# Fitting a helical minibinder to an Xre-family antitoxin

A site that mixes nonpolar and charged side chains poses a double problem: a binder must shield the greasy groups from water while leaving the polar ones with suitable partners. The antitoxin component of an Xre-family toxin-antitoxin system offered such a site, spread over strands, loops and helices.

Target sequence: MKTKFAVTVTNKQYLTPLDELRNFKDWLNTDNYVEIGKMLNVSANKANRLYNEEDLPDKNVLTRMRKLMEEVE

Starting minibinder: SRKMKKLYKIAKDVVEKLEGKLPPEIRKALEEIVEQMKSAKSADESLELAAAVLNVILVAVENGEVKKDKELDREYDEAEAKIQAVKDQ

Folding the sequences together gives this model.
Amino acid sequence: MKTKFAVTVTNKQYLTPLDELRNFKDWLNTDNYVEIGKMLNVSANKANRLYNEEDLPDKNVLTRMRKLMEEVE
Amino acid sequence: SRKMKKLYKIAKDVVEKLEGKLPPEIRKALEEIVEQMKSAKSADESLELAAAVLNVILVAVENGEVKKDKELDREYDEAEAKIQAVKDQ
């Protein structure tokens, strides 16, 4: 996303799902779709489509990505 | 474009349907995103902004700022499916 429309609500900055997905892809140390699928609790095919930005992450994937990134730091 | 108009309507409708469930600060944030959609220059930008409306709601629920209930979940899921359908076109 080129435009920053992040709005501070309760001291948090909100991003688009695509921006969150790209942050998650930068956070990953793997491009193995089976491994990514296990991390996100989705099929390897769904992980492939998410990685290639063919699908938008749904609410469950968004929540899982956010949780995983928070667990490391 | 036709995609951009559909995405605007999806985003506007979900904000209106959930208005009574949204604290003022969150409602204002969502309205600002919807207003920005009027100036979107591409279907991709409109798609990102419509999806951002949903992500603000999702994070607000996760933070306990918006009460999770069945009506909110239904409206969220319906809007999410509509946005994905536009992306697939």

The binder's third helix ran from the target's F5 and Y14 past P17 to T63 and R66, while its fourth lay along target residues 55 to 59. Each variant was made from, and compared with, the best design so far. All structures and binding effects described here were computed, not measured in a laboratory.

## A29P and K87L

With A29P and K87L, predicted binding was about unchanged, and the starting design was kept. Binder A29 had grazed the target's V9, and binder K87 had rested on its D55 and L56. The variant could not be placed reliably, so the tie said little about either position.

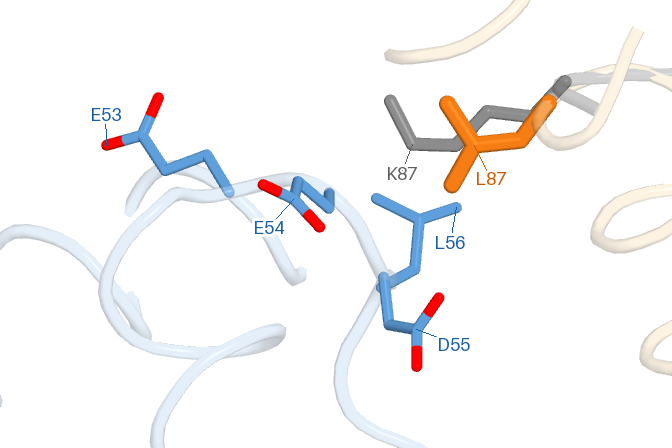
K87L near target D55 and L56, with the variant overlaid on the earlier pose, the old side chain gray, the new one orange and target residues blue. Each close-up shows one of several predicted models, with close polar atoms joined by dashes; the description keeps to bonds found in a majority of the models.

## E62Q

E62Q also left predicted binding much the same and was set aside. The binder's glutamate had hydrogen-bonded to target T63 and formed a salt bridge with R66. Glutamine hydrogen-bonded to both, suggesting that a neutral polar group could stand in for the charge.

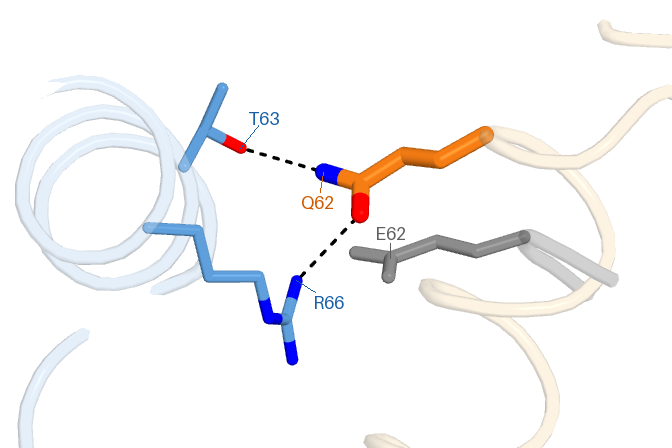
E62Q beside target T63 and R66.

## L58Y

The L58Y variant was predicted to bind worse. Leucine in helix 3 had packed against the target's K59 and L62. With tyrosine no dependable pose emerged, leaving the cause unknown.

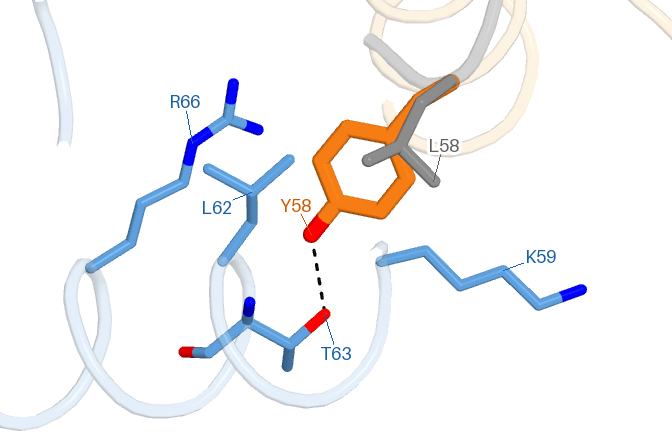
L58Y with target K59, L62, T63 and R66.

## Q36E and K87R

Together, Q36E and K87R made little predicted difference and were not kept. Binder Q36 had only brushed target F5, whereas glutamate formed a salt bridge with K12 and a hydrogen bond with Y14. Arginine, however, touched target D55 and L56 more lightly than lysine had, so the changes may have offset each other.

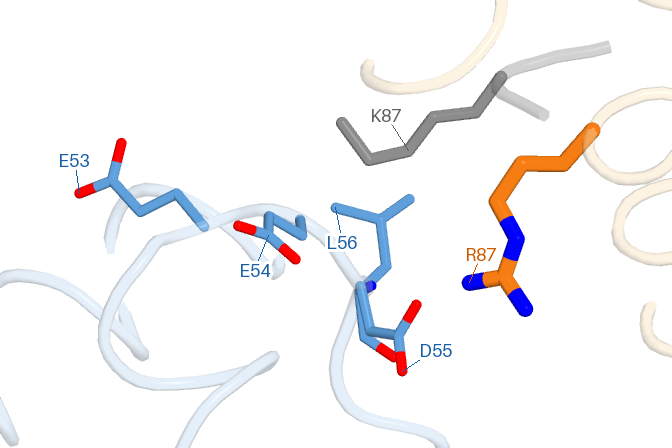
K87R near target D55 and L56.

## A51I

A51I was predicted to weaken binding. The binder's alanine had sat against target P17, and the isoleucine variant had no trustworthy pose. A side chain branched so near the backbone may have suited this helical position poorly.

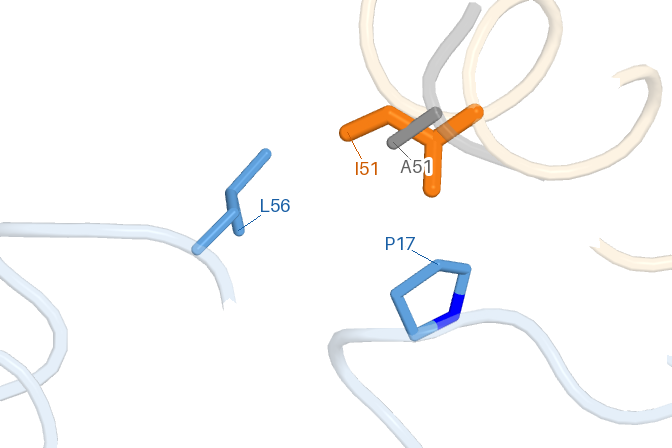
A51I with target P17 and L56.

## A52L and V59H

The variant carrying A52L and V59H was predicted to bind better and became the best design so far. Alanine had reached only the target's T16; leucine spread across F5, A6, Y14, L15 and T16, plausibly burying more nonpolar surface. Histidine kept valine's contact with target Y14, packed on R66 and hydrogen-bonded to E20 and R66. Binder E45 and E48 also settled against target F5. Either mutation, or both, could have supplied the gain.

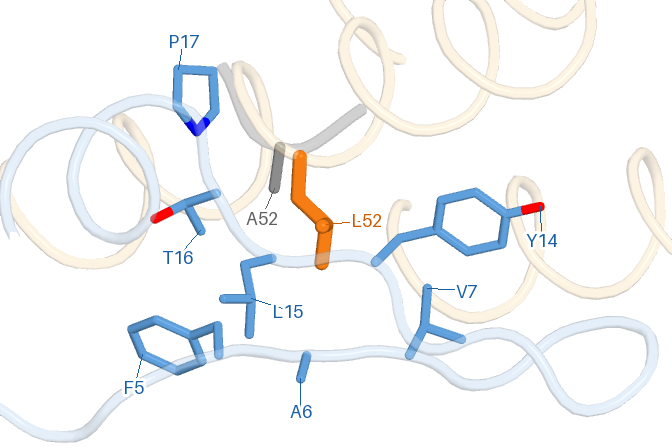
A52L among target F5, A6, Y14, L15 and T16.

## E45Y

Predicted binding scarcely moved with E45Y, which was dropped. Glutamate had packed against target F5, but tyrosine only skimmed it, and binder E48 lost its own contact there. Offering one aromatic ring to another did not ensure stacking.

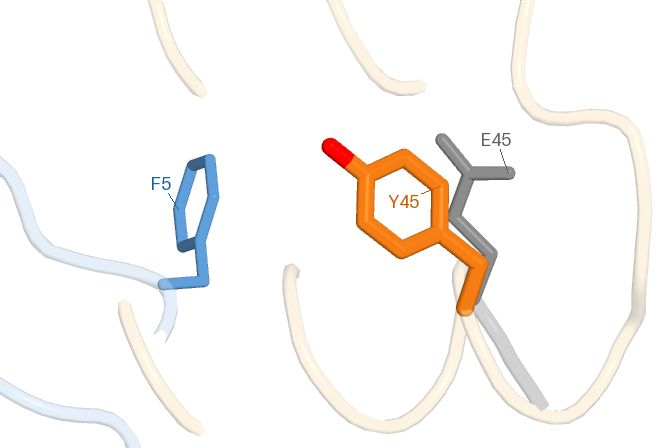
E45Y next to target F5.

## V61T and D88E

V61T with D88E was predicted to bind better, and both were carried forward. Neither valine nor threonine at binder position 61 touched the target consistently, and position 88 remained an acid near the like-charged target D55. These contacts did not explain the gain. A subtle repositioning may have helped: binder I26 now met target V9, binder H59 packed on target E20, and binder E48 formed a salt bridge with target K2.

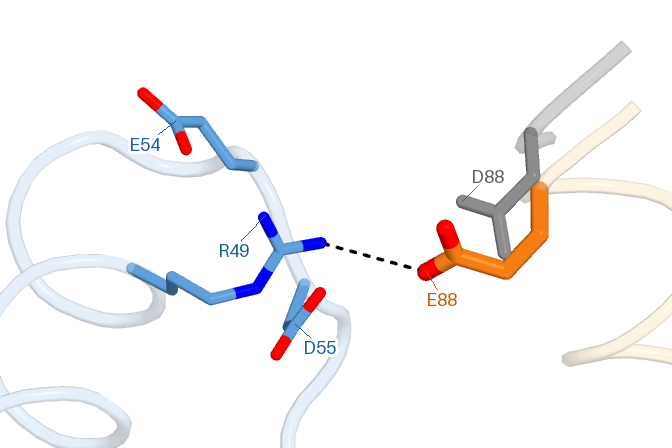
D88E near target R49, E54 and D55.

## E65W

For E65W, the prediction was worse binding. This binder loop glutamate had hydrogen-bonded to target T10 and Y14, and had both packed and formed a salt bridge with K12. Tryptophan merely rested on T10, apparently a poor exchange for those polar interactions.

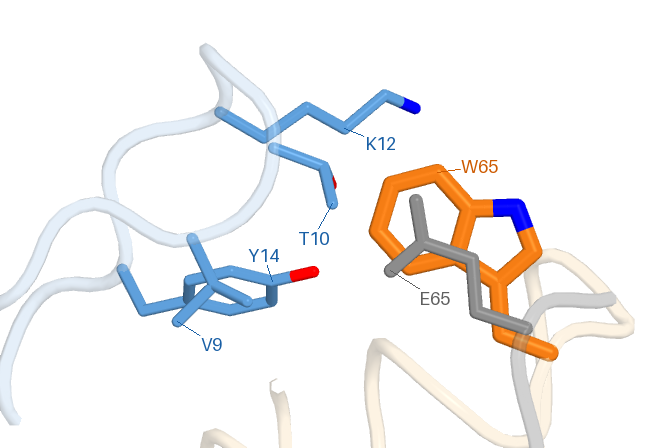
E65W with target T10, K12 and Y14.

## L52H

L52H, too, was predicted to bind worse. Histidine retained most of leucine's neighbors and hydrogen-bonded to the backbone of target F5, but lost A6; binder E48's salt bridge with target K2 also disappeared. A polar ring probably paid more to shed its water in this largely nonpolar patch than the new bond returned.

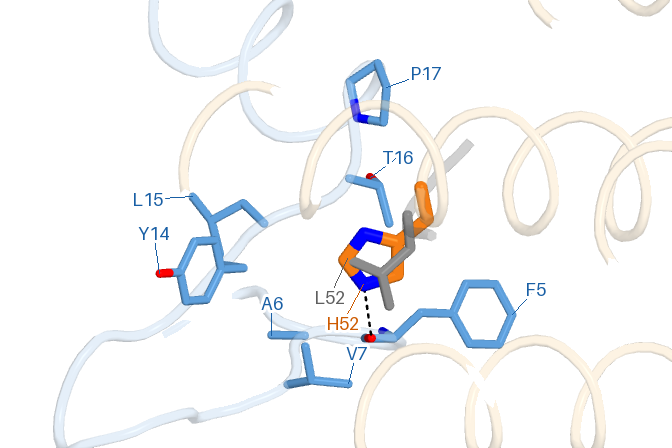
L52H among target F5, A6, Y14, L15 and T16.

## L49R and E62D

Combining L49R and E62D gave no clear change in predicted binding, and neither was retained. Arginine packed on target F5 as leucine had, presumably through its hydrocarbon stem. The shorter aspartate kept the salt bridge with target R66 but no longer reached T63.

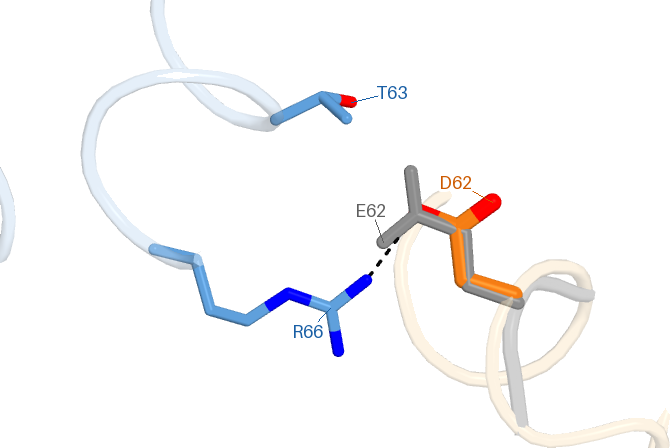
E62D beside target T63 and R66.

## L58H

L58H was predicted to bind better and joined the best design so far. Histidine gave up leucine's contact with target L62 but still packed on K59, adding hydrogen bonds to that residue's backbone and to T63 and R66. Its ring, able to donate and accept hydrogen bonds, seemed well matched to these polar groups. Binder N55 gained a hydrogen bond to target R66 and binder A60 met target Y14, although binder L52 left Y14 and binder H59 left target E20.

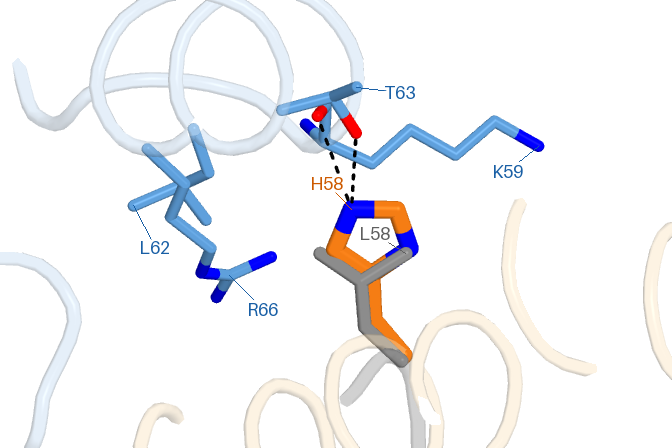
L58H with target K59, L62, T63 and R66.

## L47E and A51L

The L47E and A51L variant was predicted to bind about as well and was not adopted. Binder position 47, by then without a consistent contact, barely reached target L56 as glutamate. Leucine at 51 packed on target P17 as alanine had, while binder E80 lost its hold on target D58 and K59. Bulk alone was thus an unlikely explanation for the earlier isoleucine result, though the surrounding design had changed.

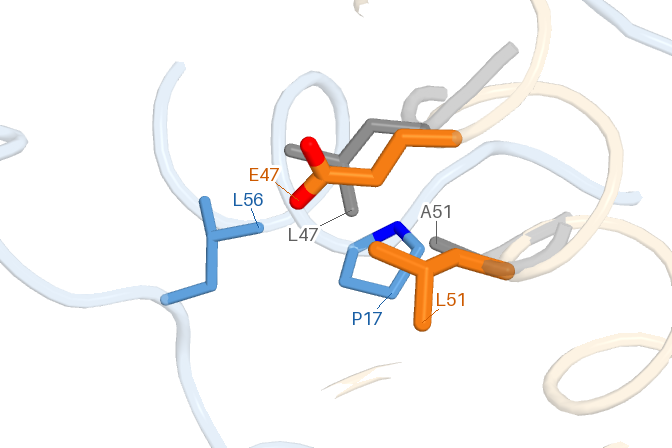
L47E and A51L with target P17 and L56.

## E25R and E45M

Far worse binding was predicted for E25R with E45M. Glutamate 25 in helix 2 had packed on target T10; arginine only grazed V9 and T10. Methionine preserved the contact with target F5, but binder E48, L52 and N55 lost their links to target K2, A6 and R66, respectively. Removing acids and adding a base near a lysine-rich stretch of the target may have hurt, although neither mutation was tested alone.

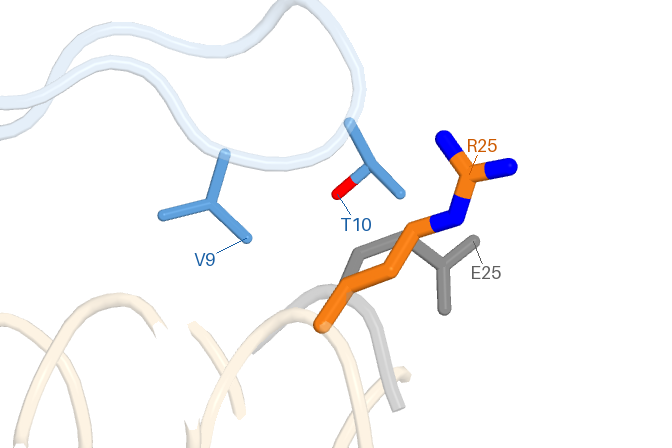
E25R near target V9 and T10.

## H58E and H59Y

H58E with H59Y was likewise predicted to bind far worse, and produced no credible pose. It removed the binder's H58 hydrogen bonds to target K59, T63 and R66, along with the histidine lying on target Y14 and R66. The damage could not be divided between the mutations.

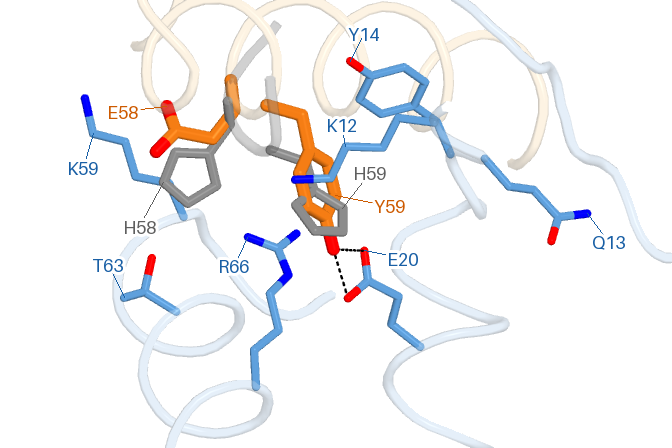
H58E and H59Y with target Y14, E20, K59, T63 and R66.

## K9E and P24E

K9E and P24E had no evident effect on predicted binding and were left out. Neither binder position, in helices 1 and 2, engaged the target steadily before or after mutation.

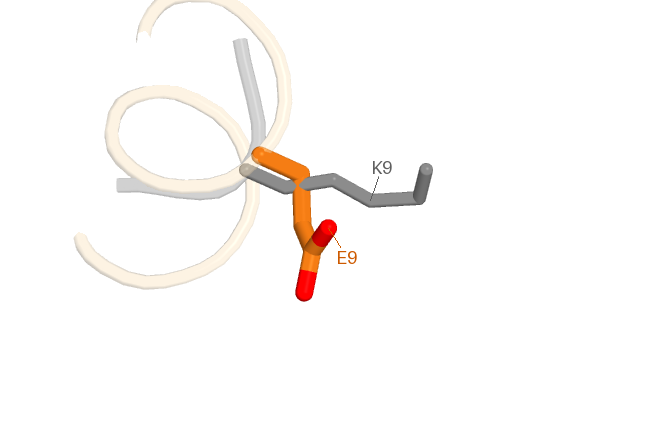
K9E, with no target residue close enough to be drawn.

## H58W and E62D

With H58W and E62D, predicted binding held roughly level, so the best design so far stood. Tryptophan kept histidine's contacts with target K59 and T63 but lost the bond to R66, while aspartate preserved glutamate's links to T63 and R66. A large ring could therefore fit, at least beside aspartate, making size alone a poor explanation for the tyrosine result.

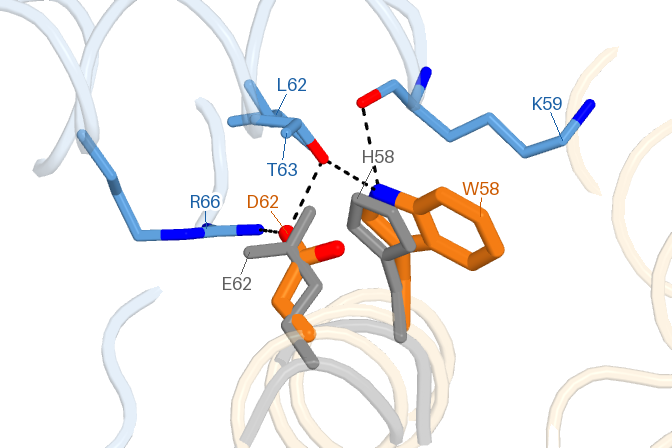
H58W and E62D with target K59, T63 and R66.

## D73Q

D73Q was predicted to bind worse. Both aspartate and glutamine in helix 4 lay at the edge of contact with target K59, so direct packing explained little. Longer-range attraction to that lysine may have been lost, and binder N55 and K87 also gave up hydrogen bonds to target R66 and the E54 backbone, respectively.

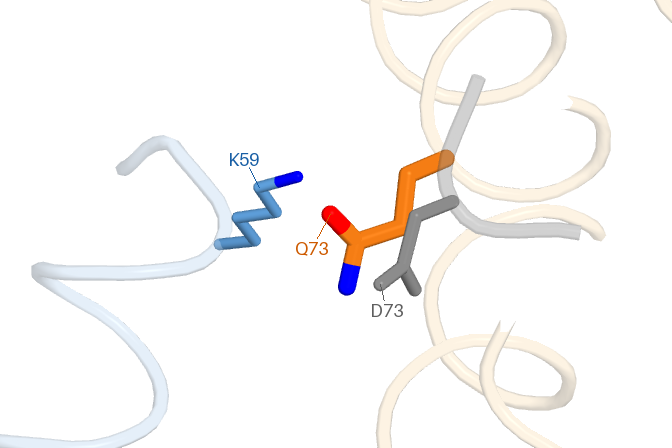
D73Q near target K59.

## The final design

The best design overall carried A52L, L58H, V59H, V61T and D88E. It was predicted to bind far better than the starting design, with a confidently modelled interface.

Final minibinder: SRKMKKLYKIAKDVVEKLEGKLPPEIRKALEEIVEQMKSAKSADESLELAALVLNVIHHATENGEVKKDKELDREYDEAEAKIQAVKEQ

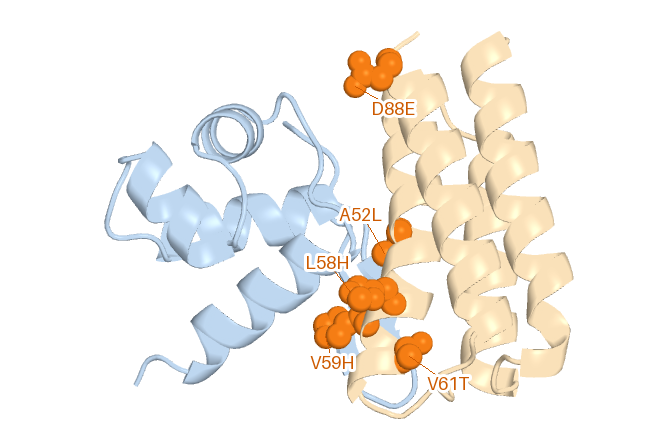
The final complex, with the target pale blue, the binder pale orange and side chains that differ from the start as orange spheres.

## What this target wants from a binder

The predictions favored an interface centered on helix 3, nonpolar at one end and polar at the other. Leucine suited binder position 52, against target F5, A6, L15 and T16, with A51 on target P17 and V56 on target Y14. Further along, binder N55, H58 and a hydrogen-bonding residue at 62 shared the target's E20, T63 and R66, while binder H59 lay on target Y14 and R66. Acids flanked this core: binder E48 faced target K2, binder E65 faced target K12, and binder D73, D77 and E80 lay near target K59.

The predictions disfavored histidine at binder position 52, isoleucine at 51, tyrosine at 58, tryptophan at 65 and glutamine at 73, and most strongly the pairs E25R with E45M and H58E with H59Y. Overall, they favored hydrocarbon against the target's nonpolar patch, hydrogen-bonding groups around its R66 and negative charge near its lysines.